# Designing a nanobody against a NIPSNAP family protein

The target is a NIPSNAP family protein from Gordonia jinghuaiqii: MIFEIRDYVAVPGKLPALISLFNEVSKPLMGKHELELVTAGMTCIGEDAFNGISYTIRFADLGDLDAKWSAFLSDPVWVTELAARTADGPIVGKMTRRVFDETPFGTIA

The starting nanobody, numbered sequentially along its chain: QVQLQESGGGLVQAGGSLRLSCAASGHRFLVETMGWFRQAPGKEREFVGAISIPLLITSYADSVKDRFTISRDNAKNTVYLEMNNLKPEDTAVYYCAADQDYNPEYGKGLPADYWGQGTQVTVSS

Backbone model:
């Protein structure tokens, strides 16, 4: 199993719009396309506190990650909602990600 | 691994237009952002513009913002650079680059794990 962590920093003043995009669009589409959301949170302490979100998705392997993200990103709902919600400008200022492989540690939980 | 292949370079008159293409192949999940850089003889490589593939956010260097447009064709895994109103100072080797992250601090936020071999653009006066 692998885990992808995505860290987003909102455009200044756009954190509510980013959270709304995640809750109203991203989460339902993750369910539809079987992207297993493990955690989600708003940054409370540290760099970009109260201006970012982070979430983790679990995949079987890199092929599973590629297939499921491809399906998500090509969904007409994603394309339409993203365009509508960013009509006045972007809401994401920066995104970083890492993919972790659990294999060297075995099953932890 | 991601492989990037540029095409569409050539010689063009000042005031003319040219479209560059960059096709990406291999492990596409490694690509969040695709961008363009250029390097003129004797100068450092400079940022031209970038697009976040999933977020459809484009960014440009100030020197090209009103003249260059980046677009994508998801079906072909291809990003385009449309260059209009070309000037002699746009003469350079143009490089396609790809990155797993998105960072709009231009030139700083595209660490460019993957680079194409470059395509020459020459603008005659």
């Amino acid at each position: 199993m692998i885990f992808e962590i995505r860290d987003y920093v909102a455009v200044p003043g756009k954190l509510p719009a980013l959270i709304s995009l995640f809750n109203e669009v991203s989460k339902p589409l993750m369910g539809k396309h079987e992207l297993e959301l493990v955690t989600a949170g708003m940054t409370c302490i540290g760099e970009d506190a109260f201006n970012g979100i982070s979430y983790t998705i679990r995949f079987a392997d890199l092929g599973d990650l590629d297939a499921k993200w491809s399906a998500f990103l090509s969904d007409p709902v994603w394309v339409t909602e993203l365009a509508a919600r960013t009509a006045d400008g972007p809401i994401v200022g920066k995104m970083t990600r890492r993919v972790f492989d659990e294999t060297p540690f075995g099953t932890i939980a | 691994q991601v492989q990037l292949q540029e095409s569409g370079g050539g010689l063009v008159q000042a005031g003319g237009s040219l479209r560059l293409s960059c096709a990406a192949s291999g492990h596409r999940f490694l690509v969040e952002t695709m961008g363009w850089f250029r390097q003129a003889p004797g100068k450092e490589r400079e940022f031209v513009g970038a697009i976040s593939i999933p977020l459809l956010i484009t960014s440009y260097a100030d020197s090209v913002k009103d003249r260059f447009t980046i677009s994508r064709d998801n079906a072909k895994n291809t990003v385009y650079l449309e260059m209009n109103n070309l000037k002699p100072e746009d003469t350079a080797v143009y490089y396609c680059a790809a990155d797993q992250d998105y960072n709009p601090e231009y030139g700083k936020g595209l660490p460019a794990d993957y680079w194409g071999q470059g395509t020459q653009v020459t603008v005659s006066s």

All structures and binding changes here are computed predictions, not measurements.

## Round 1: Leu55Val and Tyr102Leu

Problem: What do Leu55Val in the binder's CDR2 loop and Tyr102Leu in CDR3 do?

Solution: The variant is predicted to bind much more weakly than the starting design, which remains the current lead. Leu55 normally rests on target Val92, while Tyr102 hydrogen-bonds backbone to backbone with target Met95. The variant cannot be placed reliably, so its contacts are unknown.

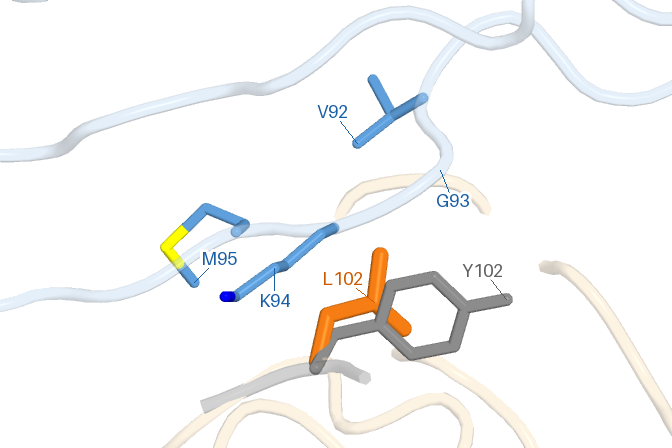
Tyr102Leu beside target Gly93, Lys94 and Met95, with the old side chain gray, the new one orange and target residues blue. Each close-up shows one of several predicted models, with close polar atoms joined by dashes; some don't hold up in repeat predictions, and the text doesn't count them.

## Round 2: Leu30Phe and Pro104Val

Problem: How do Leu30Phe in CDR1 and Pro104Val in CDR3 fare?

Solution: Predicted binding weakens. In the current lead, Leu30 only grazes target Arg97, and Pro104 lies against target Gly93 and Lys94. No dependable structure shows what their replacements do.

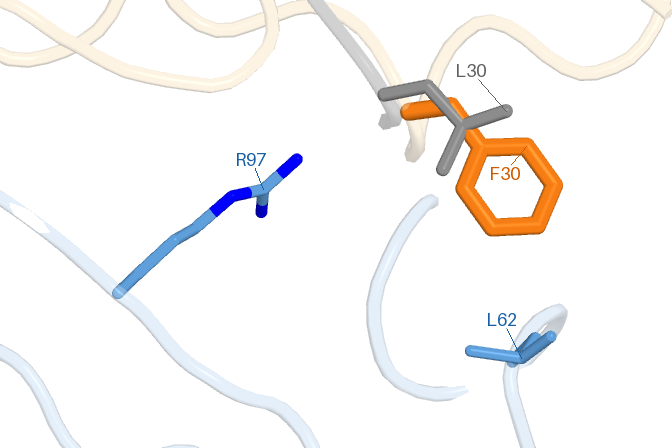
Leu30Phe near target Leu62 and Arg97.

## Round 3: Phe29Glu and Tyr102Asn

Problem: What follows from the polar changes Phe29Glu (CDR1) and Tyr102Asn (CDR3)?

Solution: Predicted binding is about the same, and neither is kept. Glu29 retains Phe29's contact with target Leu62 and backbone hydrogen bond to target Arg97, but brings negative charge near target Asp66. Asn102 touches target Met95 without the former backbone bond. New contacts from binder Glu32 and Pro54 may compensate.

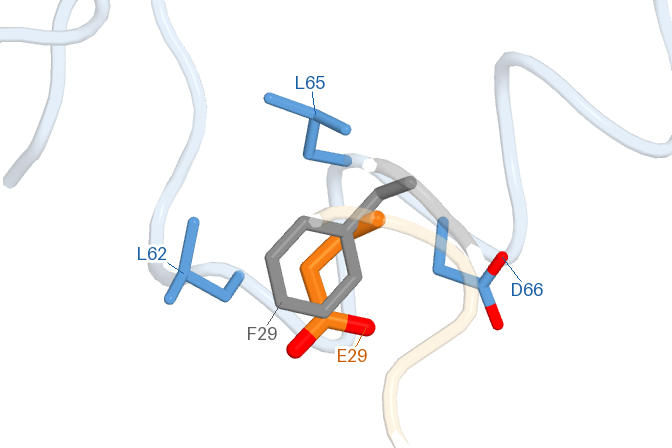
Phe29Glu near target Leu62, Leu65 and Asp66.

## Round 4: Phe29Leu and Ile57Val

Problem: What about two smaller hydrophobic residues, Phe29Leu and Ile57Val (CDR2)?

Solution: Much weaker binding is predicted. Phe29 ordinarily covers target Leu62 and Asp66, and Ile57 meets target Pro90. Lost packing is plausible, but the variant's position is uncertain.

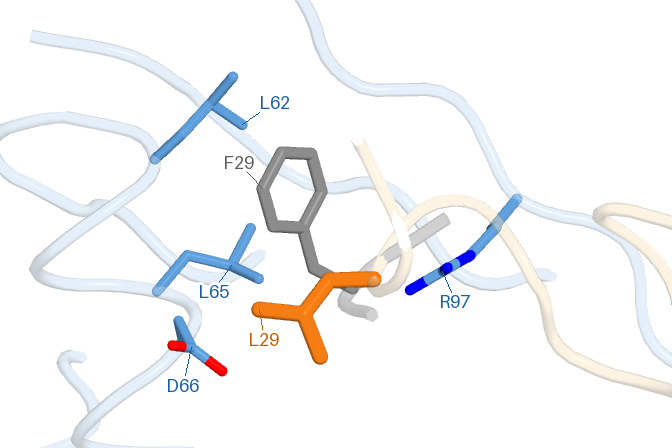
Phe29Leu with target Leu62, Asp66 and Arg97.

## Round 5: Phe29Leu and Gln100Glu

Problem: How does Phe29Leu do alongside Gln100Glu in CDR3?

Solution: This pair is predicted to bind far more weakly. Gln100 hydrogen-bonds to target Arg97's backbone. Glutamate might attract arginine but lacks glutamine's side-chain donor, and no trustworthy structure settles which matters.

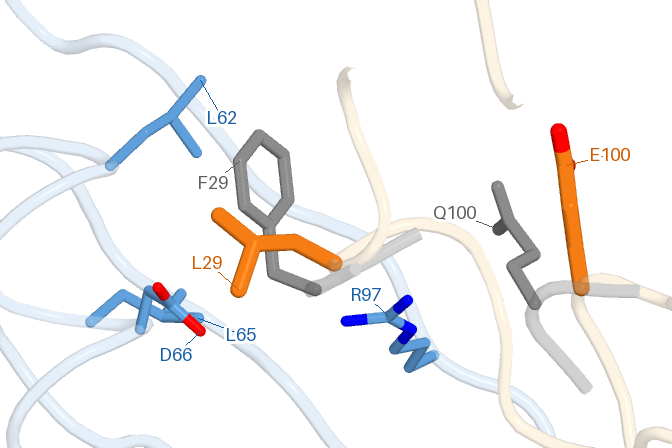
Phe29Leu and Gln100Glu with target Leu62, Asp66 and Arg97.

## Round 6: Gln100Thr and Asn103Thr

Problem: What happens to CDR3 with Gln100Thr and Asn103Thr?

Solution: The design is predicted to bind more weakly. Threonine may be too short to reach target Arg97 as Gln100 does, while Asn103 merely brushes target Lys94. The new contacts remain unresolved.

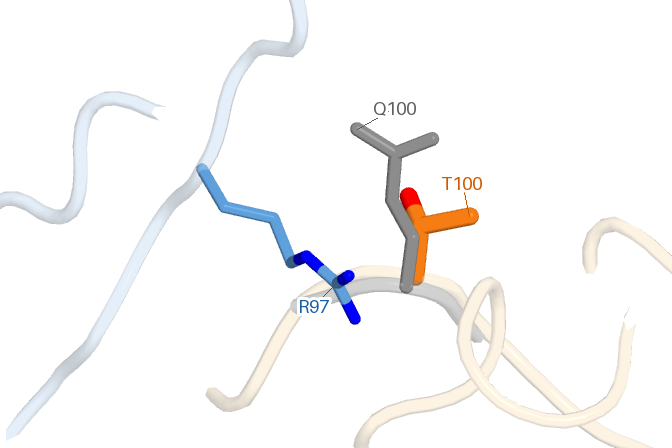
Gln100Thr beside target Arg97.

## Round 7: Phe29Leu and Asn103Pro

Problem: What is the effect of Phe29Leu with Asn103Pro?

Solution: Predicted binding falls sharply, with no convincing placement. Although Asn103 hardly meets the target, proline could constrain the backbone beside binder Tyr102. Its effect cannot be separated from Phe29Leu's.

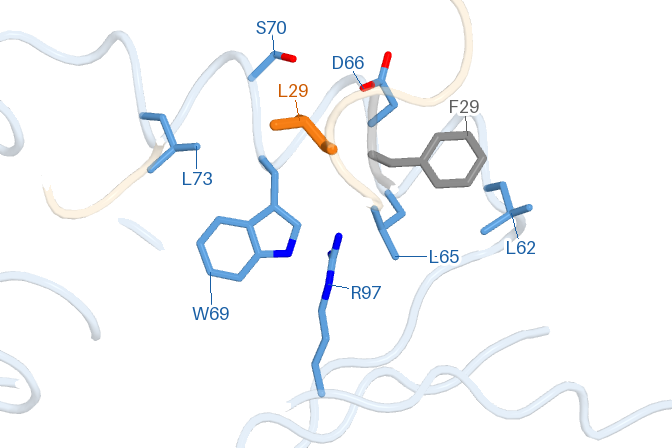
Phe29Leu against target Asp66, Trp69 and Leu73.

## Round 8: Gln100Asp and Pro104Thr

Problem: How does the binder respond to Gln100Asp and Pro104Thr?

Solution: It is predicted to bind more weakly. The changes alter both ends of CDR3's hold on the target strand, at Arg97 and Gly93, but the modelled complex is too uncertain to explain the loss.

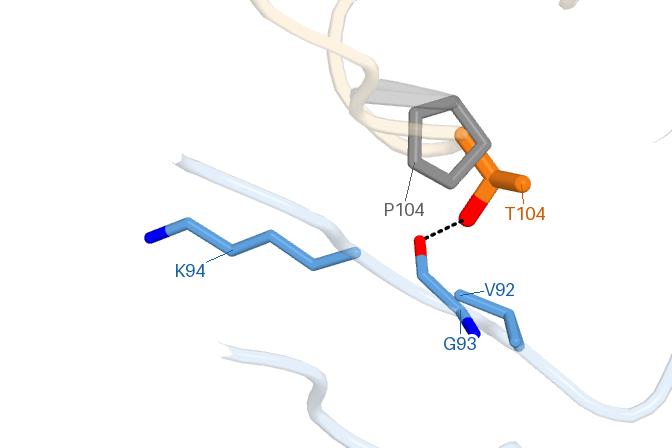
Pro104Thr near target Val92, Gly93 and Lys94.

## Round 9: Leu55Lys and Asp101Gly

Problem: What comes of Leu55Lys with Asp101Gly in CDR3?

Solution: The prediction is much weaker binding, without a reliable structure. Lysine's charge probably suits target Val92 poorly. Glycine removes the Asp101 side chain, which touches target Thr96 and hydrogen-bonds to target Arg97's backbone.

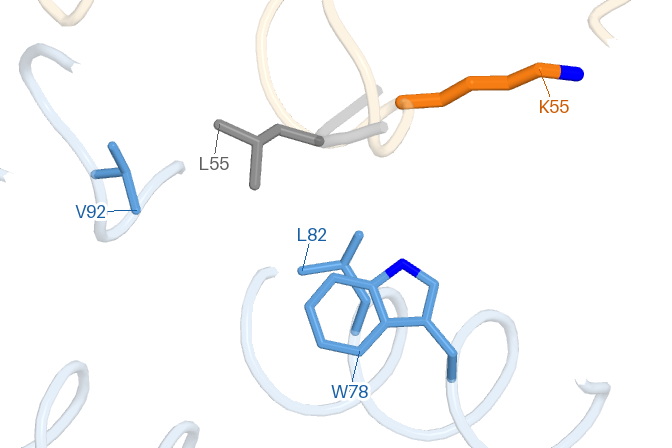
Leu55Lys, laid onto the earlier design's pose, near target Trp78, Leu82 and Val92.

## Round 10: Phe29Leu and Gln100Leu

Problem: How do two leucines, Phe29Leu and Gln100Leu, perform?

Solution: They are predicted to weaken binding greatly. Leucine cannot make Gln100's side-chain hydrogen bond to target Arg97, though an uncertain placement leaves the cause open.

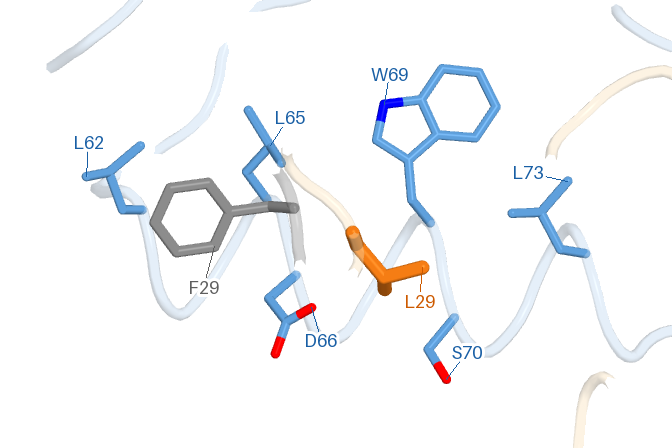
Phe29Leu near target Leu62, Asp66 and Trp69.

## Round 11: Glu32Val and Asp101Thr

Problem: What if Glu32Val (CDR1) and Asp101Thr remove two negative charges?

Solution: The variant is predicted to bind much more weakly and finds no credible pose. Valine cannot reproduce Glu32's salt bridge with target Arg6, and threonine may miss Asp101's bond to target Arg97.

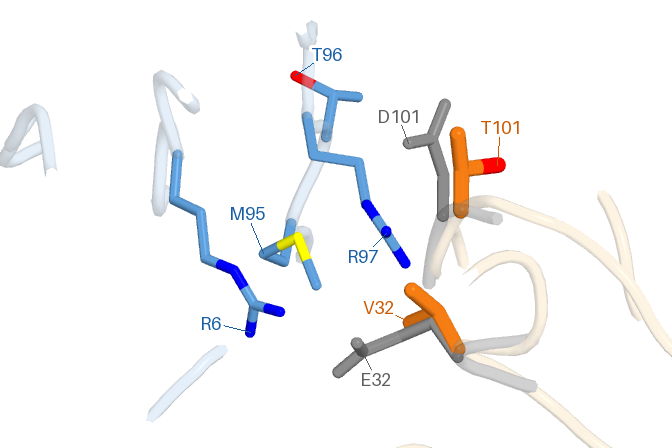
Glu32Val and Asp101Thr with target Arg6, Met95, Thr96 and Arg97.

## Round 12: Phe29Leu and Pro54Tyr

Problem: Where does Phe29Leu lead with Pro54Tyr in CDR2?

Solution: Predicted binding barely changes, so the starting design stays. Where Pro54 packs against target Leu73, Tyr54 also reaches target Tyr8, Trp69, Phe72 and Trp78. Leu29 shifts toward target Trp69 and Ser70, and binder Glu32 loses its salt bridge. Since the earlier Phe29Leu pairs all lose heavily, the tyrosine may be compensating.

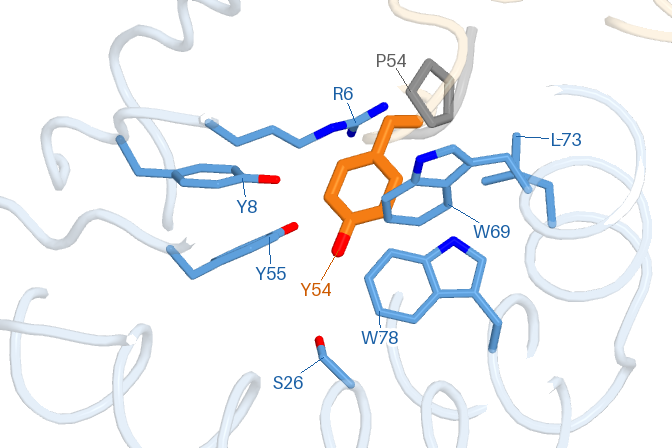
Pro54Tyr among target Tyr8, Trp69, Leu73 and Trp78.

## Round 13: Pro54Leu and Pro104Ile

Problem: What does replacing two prolines, through Pro54Leu and Pro104Ile, do?

Solution: This design is predicted to bind more tightly and becomes the current lead. Leu54 adds packing against target Phe72 and Trp78. Ile104 reaches target Pro90 and forms a backbone hydrogen bond with target Gly93, helped perhaps by the amide hydrogen that proline lacks. Binder Leu56 also gains contact with target Val79. Either change could drive the gain.

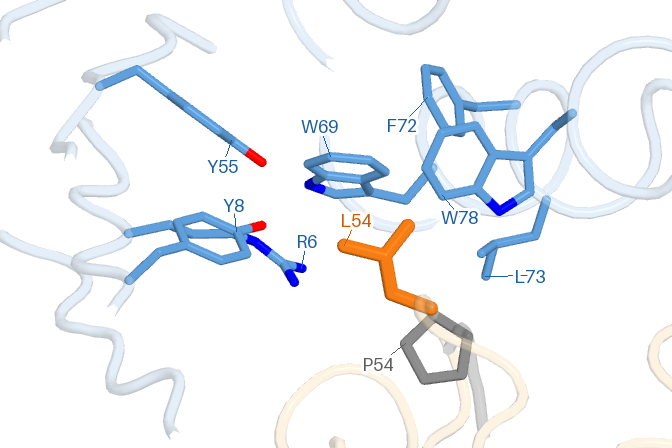
Pro54Leu among target Phe72, Leu73 and Trp78.

## Round 14: Phe29Leu and Tyr102Trp

Problem: How does the current lead take Phe29Leu and Tyr102Trp?

Solution: It is predicted to bind more weakly. Leu29 loses Phe29's packing on the target helix and its bond to target Arg97. Trp102 keeps the backbone bond with target Met95 but, despite its size, leaves target Val92 and Lys94.

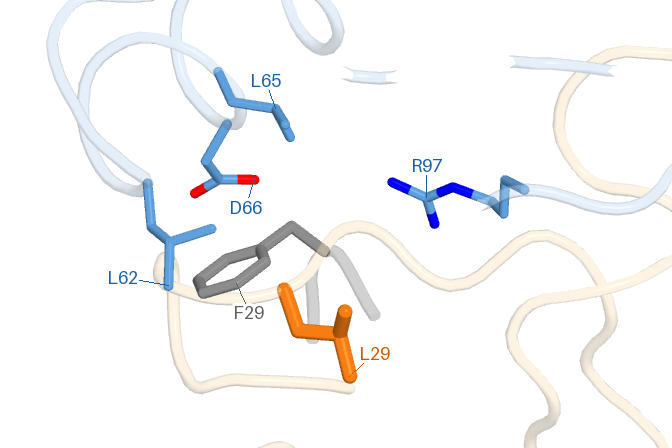
Phe29Leu beside target Leu62, Leu65, Asp66 and Arg97.

## Round 15: Arg28Pro and Glu32Asp

Problem: What results from Arg28Pro and Glu32Asp, both in CDR1?

Solution: The design is predicted to bind much more tightly and takes over as the current lead. Surprisingly, both salt bridges disappear: Arg28's with target Asp66 and Glu32's with target Arg6. Asp32 still touches target Met95. Binder His27 now packs against target Leu62 and hydrogen-bonds to Asp66, while binder Phe29 moves along that helix. Proline may stabilize this loop arrangement, but neither change is tested alone.

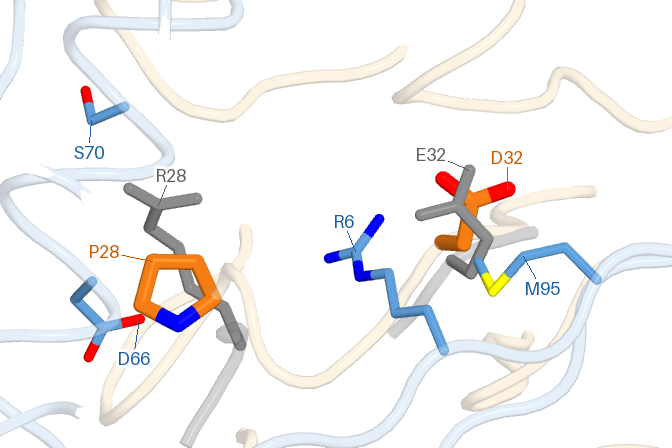
Arg28Pro and Glu32Asp with target Arg6, Asp66 and Met95.

## Round 16: Phe29Ala and Met34Ile

Problem: What difference do Phe29Ala and Met34Ile make in CDR1?

Solution: Predicted binding stays roughly level, and neither is adopted. Ala29 gives up target Trp69, Ser70 and Leu73 but keeps backbone bonds to target Asp66 and Arg97, suggesting the ring is dispensable here. Neither residue at binder position 34 touches the target steadily.

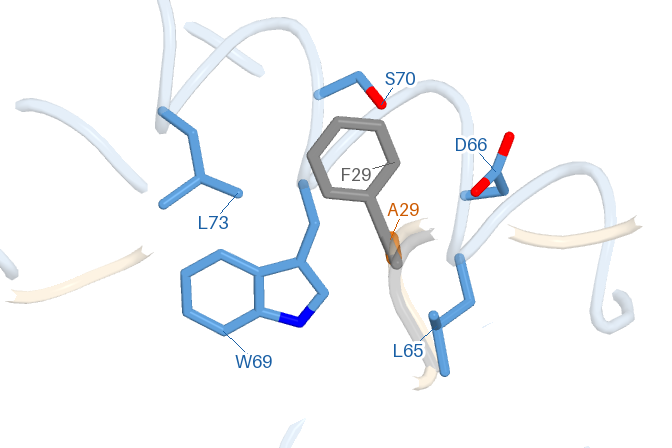
Phe29Ala near target Asp66, Trp69, Ser70 and Leu73.

## Round 17: Tyr102Leu and Ile104Thr

Problem: How does CDR3 fare with Tyr102Leu and Ile104Thr?

Solution: Far weaker binding is predicted. Leu102 keeps its backbone bond with target Met95 but loses target Val92. Thr104 leaves target Pro90 and bonds to target Gly93 through its side chain instead of its backbone. Reduced hydrophobic contact with the Pro90–Val92 loop probably contributes.

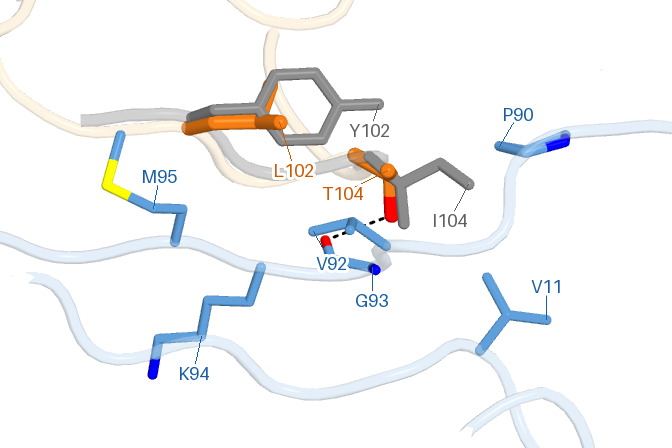
Tyr102Leu and Ile104Thr along target Pro90, Val92, Gly93 and Met95.

## Round 18: Leu54Ile and Tyr102Asp

Problem: What do Leu54Ile and Tyr102Asp bring?

Solution: The pair is predicted to bind much more weakly. Ile54 trades packing on target Tyr8 and Trp78 for target Arg6, Trp69 and Leu73. Asp102 loses target Val92 and the backbone bond with target Met95, and binder His27 loses its hold. A new salt bridge from binder Asp32 to target Arg6 apparently cannot compensate.

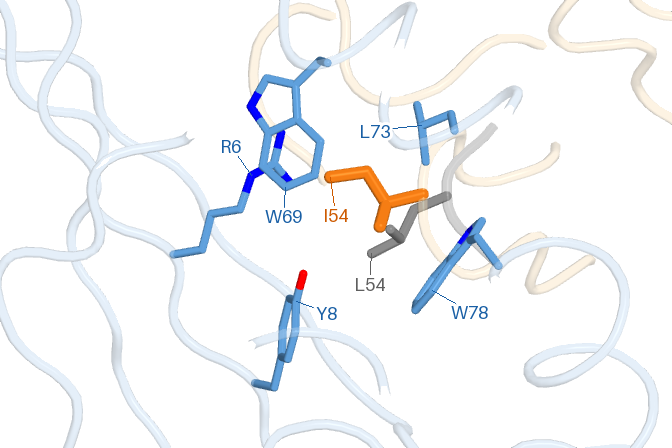
Leu54Ile among target Arg6, Tyr8, Trp69 and Trp78.

## Round 19: Phe29Gly and Gln100Ser

Problem: What happens when Phe29Gly and Gln100Ser trim two side chains?

Solution: Predicted binding is essentially unchanged, so the current lead stands. Gly29 loses its packing but keeps its backbone bonds. Ser100 touches target Arg97 without Gln100's hydrogen bond. New bonds from binder Asn74 to target Ser70 and Ser74 may offset these losses.

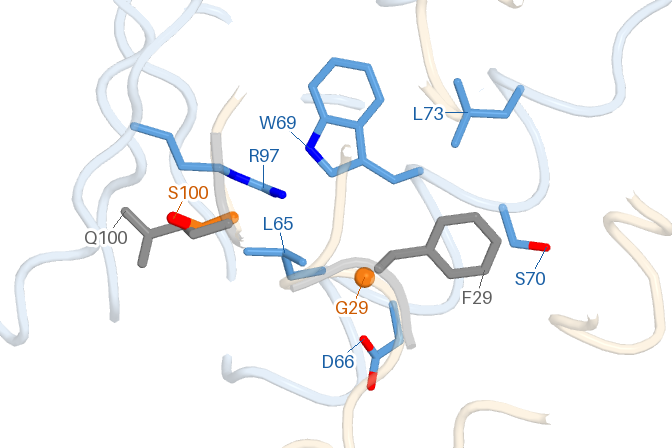
Phe29Gly and Gln100Ser with target Asp66, Trp69 and Arg97.

## The design with Arg28Pro, Glu32Asp, Pro54Leu and Pro104Ile

The best design comes from round 15. It has a confidently modelled interface and is predicted to bind much more tightly than the start.

Its sequence: QVQLQESGGGLVQAGGSLRLSCAASGHPFLVDTMGWFRQAPGKEREFVGAISILLLITSYADSVKDRFTISRDNAKNTVYLEMNNLKPEDTAVYYCAADQDYNIEYGKGLPADYWGQGTQVTVSS

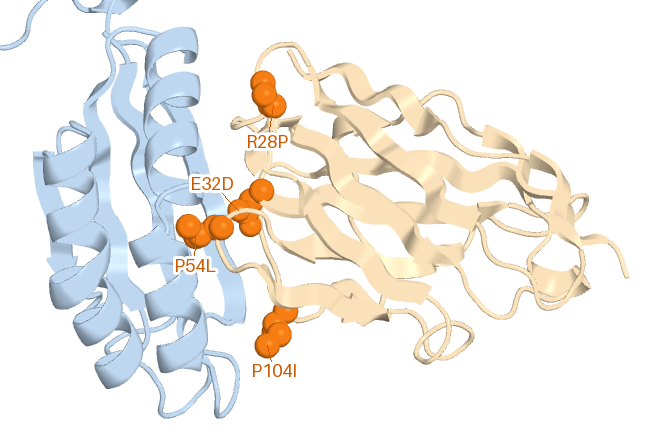
The final complex, with the target pale blue, the binder pale orange and side chains differing from the start as orange spheres.

## What this target wants

The predictions favor hydrophobic packing supported by backbone hydrogen bonds. In CDR3, they favor Asp101 bonding to target Arg97, Tyr102 pairing with target Met95 while touching Val92, and Ile104 pairing with target Gly93 while covering Pro90. In CDR2, they favor leucines at 54, 55 and 56, facing target Tyr8 and Trp78, Val92, and Val79 and Leu82, respectively.

In CDR1, they favor Pro28 with Asp32, an arrangement in which His27 bonds to target Asp66. Position 29 then seems to matter mostly through its backbone, and small residues are tolerated there and at 100.

The predictions discourage leucine at 29, replacing Asp101 or Leu55, giving up hydrophobic contact at 102 and 104, and preserving salt bridges for their own sake. Because every change is tested in a pair, each single-position preference remains an inference.